# Side-chain swaps in a minibinder against ferredoxin

The target is a ferredoxin from the Terrabacteria group.

Target sequence: MSADSAQRSDRRVRVSVDRTRCAGHAVCLIHAPAIFDIDDDGYSVVLDPTPSDIAAARRAEENCPERAINLEEEL

Starting minibinder, 76 residues: SPPFEVVIFFLNRRGIRVREILSDEFIVELDGTEIYVRYDEDEKRFVIYYENIREVDDLEELIIVLHDIIKRIRRR

In silico complex, binder last:
Amino acid sequence: MSADSAQRSDRRVRVSVDRTRCAGHAVCLIHAPAIFDIDDDGYSVVLDPTPSDIAAARRAEENCPERAINLEEEL
Amino acid sequence: SPPFEVVIFFLNRRGIRVREILSDEFIVELDGTEIYVRYDEDEKRFVIYYENIREVDDLEELIIVLHDIIKRIRRR
Repeated sequence: MSADSAQRSDRRVRVSVDRTRCAGHAVCLIHAPAIFDIDDDGYSVVLDPTPSDIAAARRAEENCPERAINLEEEL
Repeated sequence: SPPFEVVIFFLNRRGIRVREILSDEFIVELDGTEIYVRYDEDEKRFVIYYENIREVDDLEELIIVLHDIIKRIRRR
């Protein structure tokens, strides 16, 4: 059993985008390019719904002016 | 100096080659077309040269403009 496994289970989050709030901007991509991209219509999409880089996900959430990003803690 | 890393990452993910000239200046190469991008330190704006000159104030707008240009070129 590795220490990496124990740390990851304590900090897992699930990421989703509320498309009813999303205004078609690239803020999420800018703060977390490994987690988010934009689709052909310019809306945010989630590439990695359970990212290891939680800090990047929180930065994207904090900087979304529409509050369209949801983070749910999971074990 | 502006963090072009995210813009270059966004382009590379789409298979688009970027030729960096300076830390604030690069060329986007797509299907025989060149799009020139620079950051104007005096005006604090990004300048995009493709058909017309476009000026935008931040990285979000820069990515949106580049995304729109890419879609137009690839629709050919």

Every structure and binding effect described here is computed rather than measured.

Trial 1 makes the swap p.Phe10Leu in the starting design, our first parent (the best design so far). Its predicted effect is to reduce binding sharply. Phe10, on the binder's first helix, rests against target Leu29 and Ile38, and with leucine there, no reliable complex emerges. Leucine is also hydrophobic, but it may be too small to bridge the two residues as the ring does. The parent stays.

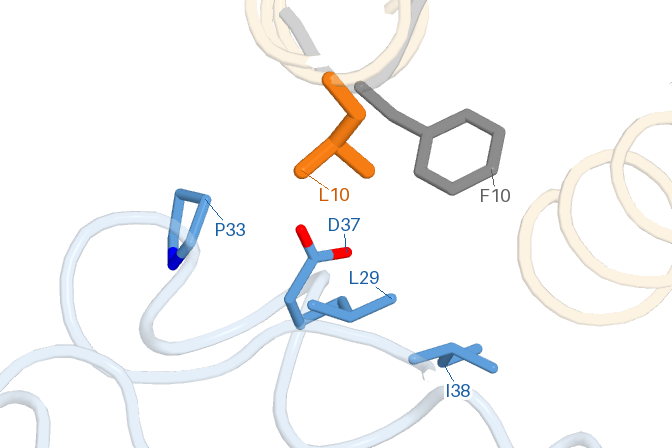
The p.Phe10Leu swap, with the old side chain in gray, the new one in orange, and target Leu29, Pro33, Asp37 and Ile38 in blue. In every panel, a dashed line is a polar contact in that particular model; the text counts only contacts that most of the models share.

Trial 2 builds p.Pro3Ile, p.Asn12Tyr and p.Ile64Met into the parent, and the variant is predicted to be the stronger binder. Binder positions 3, in a loop, and 12, on the first helix, make no lasting target contact before or after. On the second helix, Ile64 only grazes target Gly24 and Ala26, whereas Met64 settles against Gly24, His25, Ile38 and Gly42. Methionine's longer, flexible chain plausibly fills space that isoleucine cannot reach, though the trial cannot separate the swaps. All three carry forward.

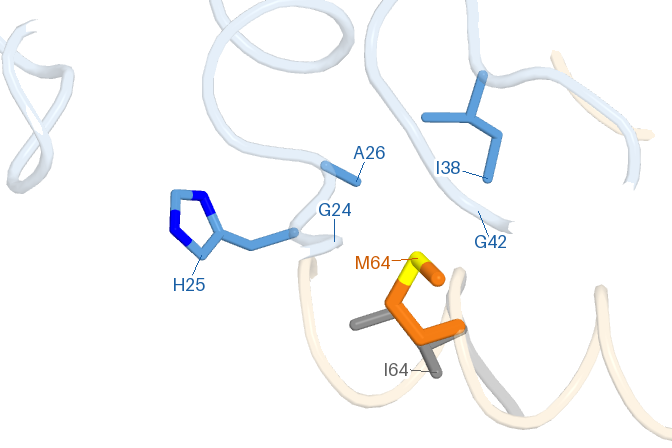
The p.Ile64Met swap beside target Gly24, His25, Ala26, Ile38 and Gly42.

In trial 3, the computed affinity of the p.Arg72Glu variant stays about level with the parent's. This position on the binder's second helix has no steady contact with the target in either form, which may be why reversing its charge matters so little. The swap is not kept.

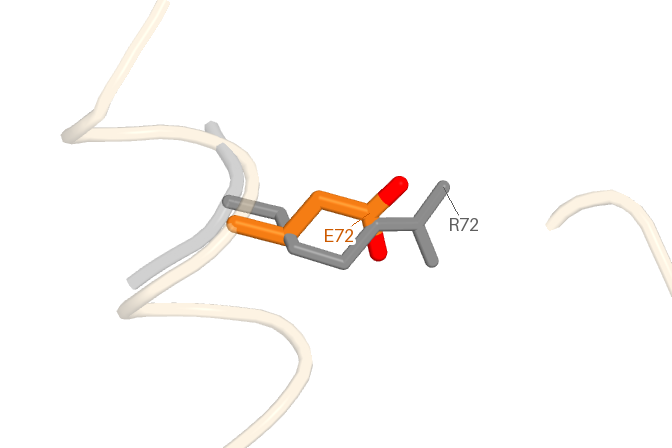
The p.Arg72Glu swap, with no target residue near enough to draw.

Trial 4 introduces p.Arg13Ala, and the target is expected to find this binder a far looser partner. From the first helix, Arg13 hydrogen-bonds to the backbone of target Pro33 and Phe36, and lies against Asp37, forming a salt bridge with it. Alanine's methyl group offers neither charge nor hydrogen bonds, a likely reason the variant cannot be placed confidently on the target. Arg13 stays.

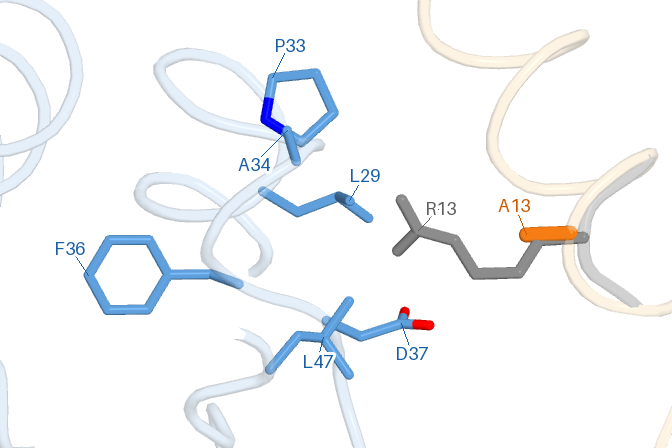
The p.Arg13Ala variant laid onto the parent's pose, near target Pro33, Phe36 and Asp37.

What p.Glu60Val does in trial 5 is greatly reduce predicted binding. In the parent, Glu60 on the second helix leans on target Val27, while the variant has no dependable bound position. That hydrophobic contact does not explain why valine fares so poorly, although its short, branched side chain has less reach and is less suited to a helix. The swap is dropped.

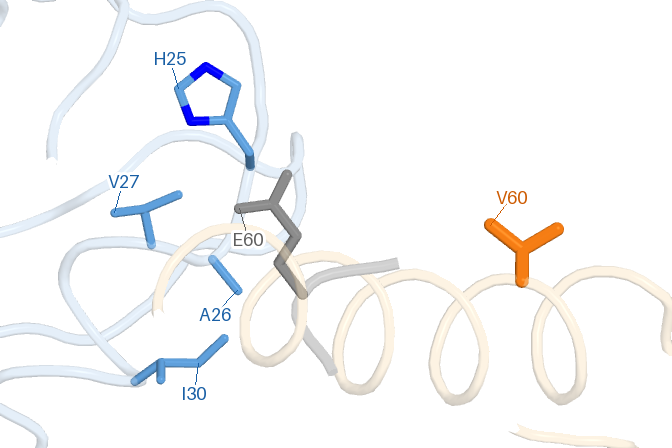
The p.Glu60Val variant overlaid on the parent's pose, with target His25, Ala26, Val27 and Ile30.

Trial 6 builds p.Arg13Leu from the parent and yields a much weaker predicted binder. Leucine has more bulk than alanine, yet again no convincing complex forms. Bulk apparently cannot replace arginine's salt bridge to target Asp37 and its hydrogen bonds to the target backbone, so the parent stands.

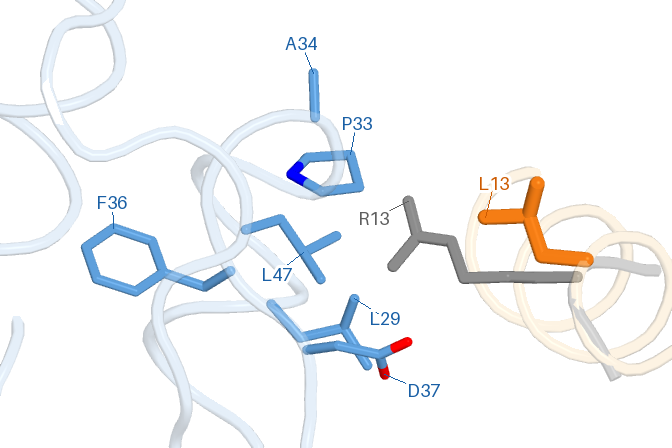
The p.Arg13Leu variant placed on the parent's pose, beside target Pro33, Phe36 and Asp37.

With p.Arg13Phe in trial 7, modelled affinity sinks far below the parent's. An aromatic ring has plenty of surface for packing, but it cannot donate hydrogen bonds to the backbone of target Pro33 and Phe36 or balance the charge on Asp37. The binding mode becomes uncertain, which suggests that this site depends on polar chemistry. The swap is set aside.

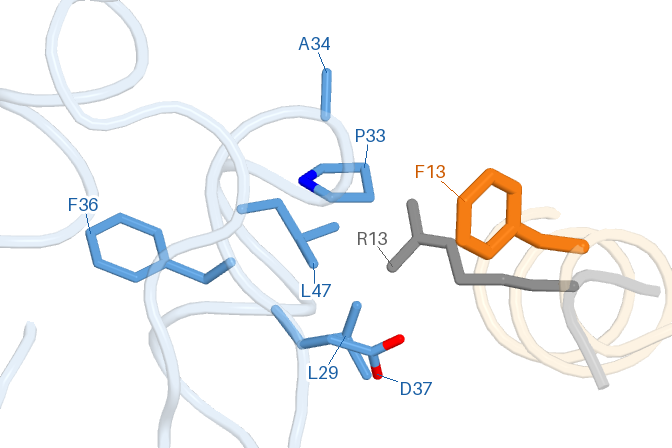
The p.Arg13Phe variant superimposed on the parent's pose, near target Pro33, Phe36 and Asp37.

Trial 8 puts p.Phe10Leu into the current parent, and the prediction is a looser partner for the target. This time there is a complex to inspect. Binder Leu10 still meets target Leu29 but no longer reaches Ile38. Elsewhere, binder Val6, Arg13 and Ile63 lose their packing against target Ile30, Asp37 and Leu29, respectively, while binder Leu59 picks up Ile30. The larger ring seems to help seat its neighbors too, and Phe10 is retained.

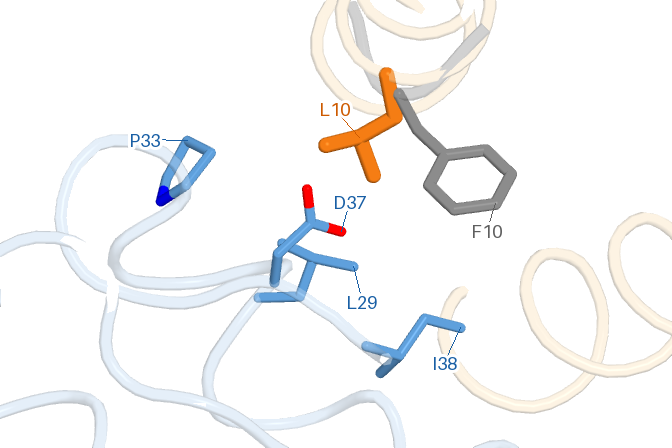
The p.Phe10Leu swap in trial 8, with target Leu29, Pro33, Asp37 and Ile38.

In trial 9, the computed effect of p.Val28Ala is to improve binding. Position 28 lies on the binder's second strand, and neither valine nor alanine keeps in touch with the target, so the contacts do not explain the gain. The variant becomes the parent.

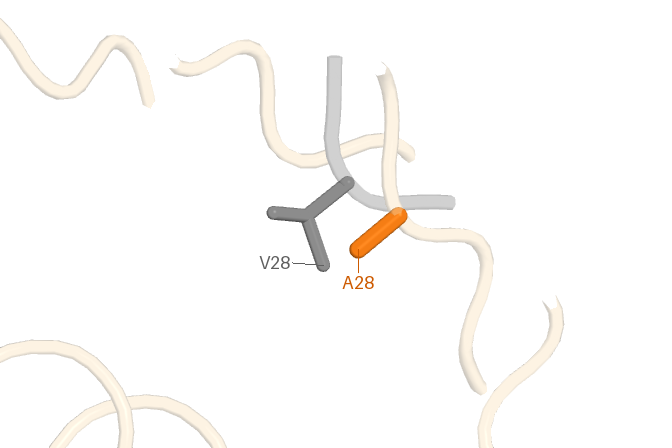
The p.Val28Ala swap, with no target residue close enough to appear.

Trial 10 combines p.Phe10Met, p.Arg14Tyr and p.His67Phe, giving a binder predicted to be much weaker. In the parent, Phe10 covers target Leu29 and Ile38, and Arg14, also on the first helix, forms a salt bridge with target Asp37 and a hydrogen bond to the Ile38 backbone. His67, on the binder's second helix, touches target Ile38 and Asp40 and hydrogen-bonds to the Asp39 backbone. The variant has no trustworthy pose. Lost packing, charge or hydrogen bonding could each contribute, and none of the swaps is kept.

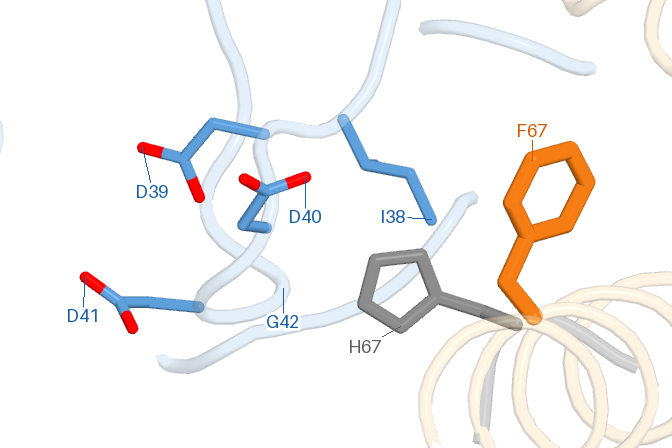
The p.His67Phe swap, with the variant laid onto the parent's pose near target Ile38, Asp39 and Asp40.

Trial 11 tries p.Arg13Val, and predicted affinity falls far below the parent's. Valine touches target Pro33 and Ala34 but gives up arginine's backbone hydrogen bonds, its salt bridge, and its packing against Asp37 and Leu47. The binder shifts: its Arg14 takes over the bonds to the target's Pro33 and Phe36 backbone, its Phe10 trades Ile38 for Pro33, and its Val6 leaves Leu29 and Pro33. That another arginine moves in suggests how well this stretch of backbone suits a hydrogen-bond donor. The parent is unchanged.

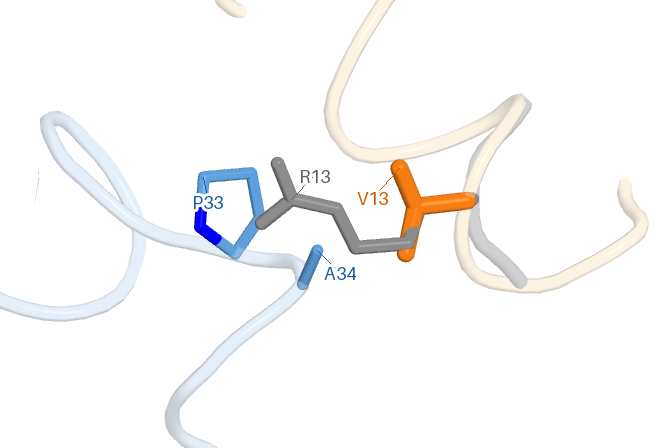
The p.Arg13Val swap, with the old binder laid onto the new pose beside target Pro33 and Ala34.

With p.Phe9Leu in trial 12, the target is expected to find the binder a tighter partner. Phe9, on the first helix, sits against target Pro33, which Leu9 merely brushes. Binder Arg13 also stops packing against target Asp37, though their salt bridge remains. These reduced contacts offer no clear reason for the improvement. Leu9 carries forward.

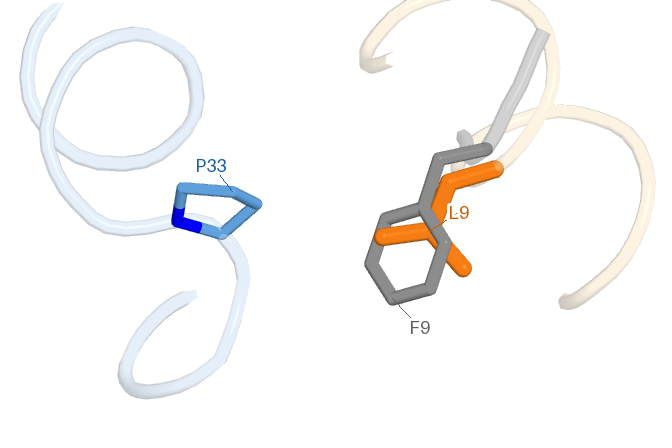
The p.Phe9Leu swap next to target Pro33.

What p.Arg14Gln does in trial 13 is cut predicted binding severely. Arg14's salt bridge to target Asp37 and its hydrogen bond to the Ile38 backbone give way to a glancing touch on Ile38. Binder Arg13 also loses its salt bridge to Asp37, and binder His67 loses a bond it makes in this parent to the target's Asp40 backbone. Glutamine is polar but shorter and neutral, so arginine's reach and charge probably support the wider network. Arg14 stays.

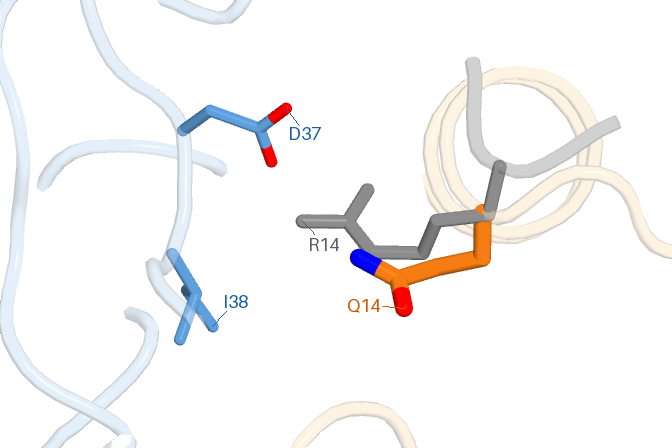
The p.Arg14Gln swap beside target Asp37 and Ile38.

Trial 14 builds p.Val6Thr from the parent, and the variant is modelled as neither clearly stronger nor weaker. On the first helix, both side chains nestle against target Leu29, Ile30 and Pro33. Threonine has nearly valine's shape, with a hydroxyl replacing a methyl, so shape may count for more here than strict hydrophobicity. The parent keeps Val6.

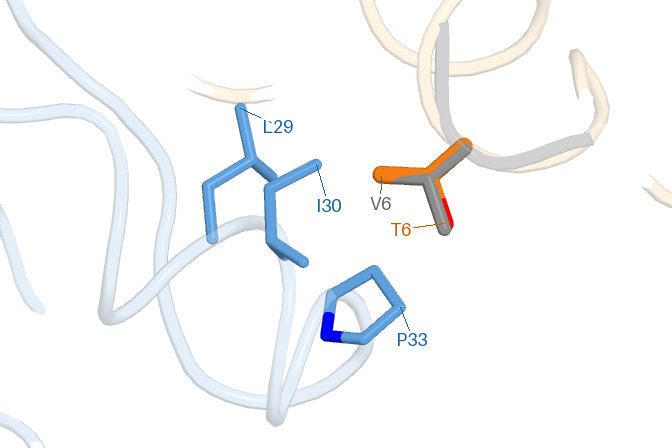
The p.Val6Thr swap among target Leu29, Ile30 and Pro33.

In trial 15, the p.Ile63Asn variant's computed affinity drops far below the parent's. Ile63 extends from the second helix onto target Ala26, Leu29 and Ile30, and with asparagine the binder finds no well-defined placement. These nonpolar side chains offer an amide nothing to replace its hydrogen bonds with water, which likely makes it costly to bury. The swap is discarded.

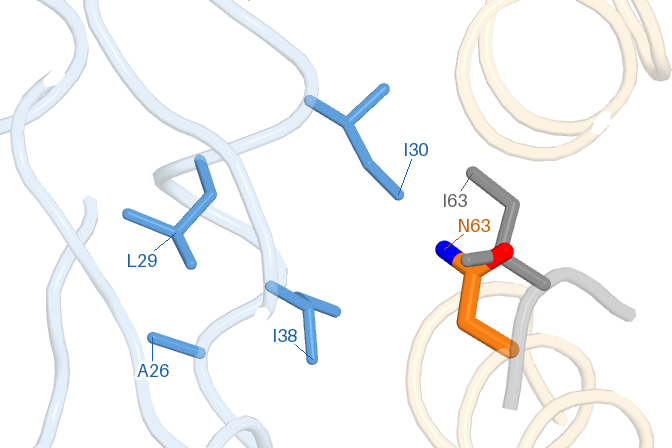
The p.Ile63Asn swap near target Ala26, Leu29, Ile30 and Ile38.

Trial 16 introduces p.His67Asn, which is predicted to make the binder a looser partner. Asparagine preserves the hydrogen bonds to the backbone of target Asp39 and Asp40 and the contact with Ile38, but loses histidine's packing against Asp40. Binder Lys71 loses its own bond to the Asp40 backbone, and binder Val6 and Leu59 come away from target Ile30, although Met64 gains target Gly42. The ring appears to contribute shape as well as hydrogen bonding, and His67 remains.

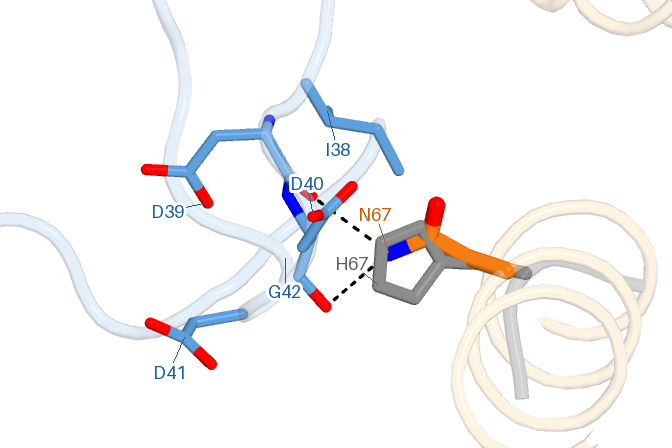
The p.His67Asn swap alongside target Ile38, Asp39, Asp40, Asp41 and Gly42.

The modelled effect of p.Ile63Arg in trial 17 is a large loss of binding. A long, charged side chain replaces the isoleucine that fits against target Ala26, Leu29 and Ile30, and no reliable complex results. As with asparagine, the likely problem is a polar group facing a hydrophobic patch. Ile63 stays.

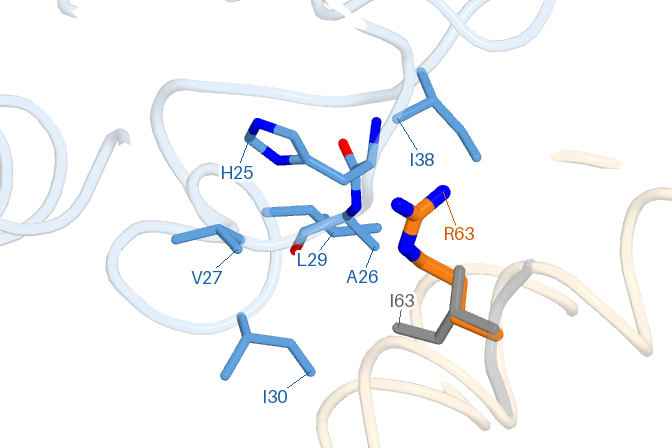
The p.Ile63Arg variant overlaid on the parent's pose, near target Ala26, Leu29 and Ile30.

Trial 18 builds p.Arg14Asn, p.Ile63Met and p.Met64Leu into the parent, and the result is by far the weaker predicted binder. The swaps alter Arg14's link to target Asp37 and Ile38, Ile63's fit against target Ala26, Leu29 and Ile30, and the residue at binder position 64, which in this parent meets target His25, Ala26 and Ile38. The variant's pose is too uncertain to read. Losing Arg14 is a plausible cause given trial 13, but the other swaps may contribute. All are dropped.

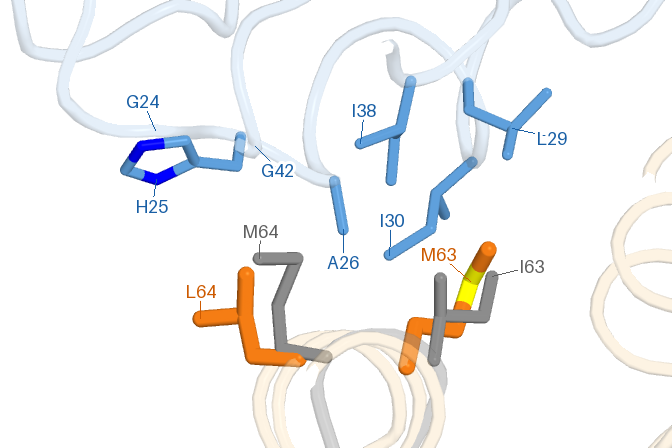
The p.Ile63Met and p.Met64Leu swaps near target His25, Ala26, Leu29, Ile30 and Ile38.

With p.Arg14Trp, p.Glu60Gln and p.Ile63Met in trial 19, expected affinity sinks far below the parent's. Trp14 hydrogen-bonds to target Asp37 but lacks the salt bridge and the bond to the Ile38 backbone. Gln60 keeps target Ala26 and Val27, and Met63 keeps Ala26 and Leu29, but both lose Ile30. Binder Leu9 and Phe10 gain packing against target Pro33, and Phe10 against Asp37, while binder Val6 leaves Leu29 and Pro33 and Met64 leaves His25. The new contacts apparently fail to offset the losses, though no single swap can be blamed. The parent stands.

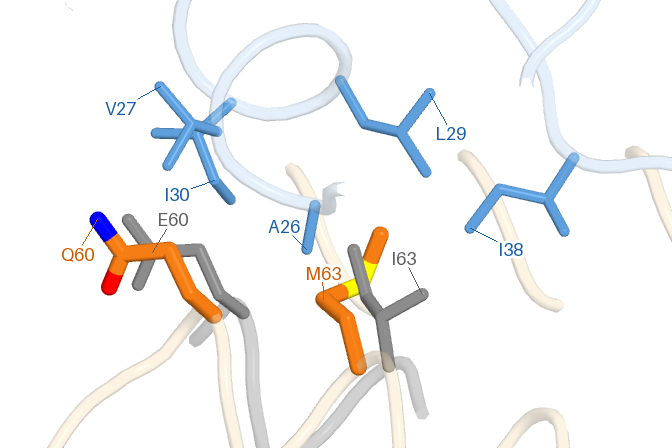
The p.Ile63Met and p.Glu60Gln swaps with target Ala26, Val27, Leu29, Ile30 and Ile38.

The best design overall comes from trial 12 and carries p.Pro3Ile, p.Phe9Leu, p.Asn12Tyr, p.Val28Ala and p.Ile64Met. It is predicted to bind far better than the starting design, with a confidently modelled interface.

Final sequence: SPIFEVVILFLYRRGIRVREILSDEFIAELDGTEIYVRYDEDEKRFVIYYENIREVDDLEELIMVLHDIIKRIRRR

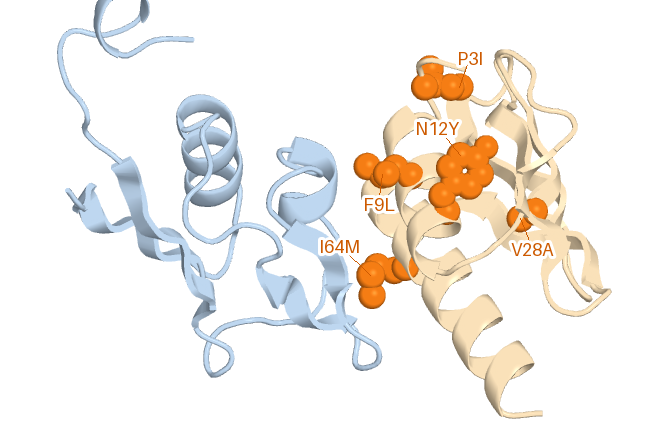
The final complex, with the target in pale blue, the binder in pale orange, and side chains that differ from the start as orange spheres.

Against this ferredoxin, the predictions favor a binder that pairs well-placed positive charge with close hydrophobic packing. Binder positions 13 and 14 do best as arginines, which form salt bridges with target Asp37 and donate hydrogen bonds to the nearby backbone. Beside them, the target surface made of Ala26, Leu29, Ile30 and Ile38 favors an aromatic ring at binder position 10 and a nonpolar side chain such as isoleucine at 63. Binder His67 and Lys71 hold the target backbone around Asp40, with histidine preferred to the smaller asparagine at 67.

Binder Leu59, Glu60 and Met64 extend the packing, though Met64's benefit is never isolated, and position 6 accepts either valine or threonine. Leu9 and Ala28 are worth keeping for their predicted gains, even though the contacts do not explain them. The predictions argue against neutral replacements for either arginine, leucine at 10, valine at 60, and polar or charged side chains at 63.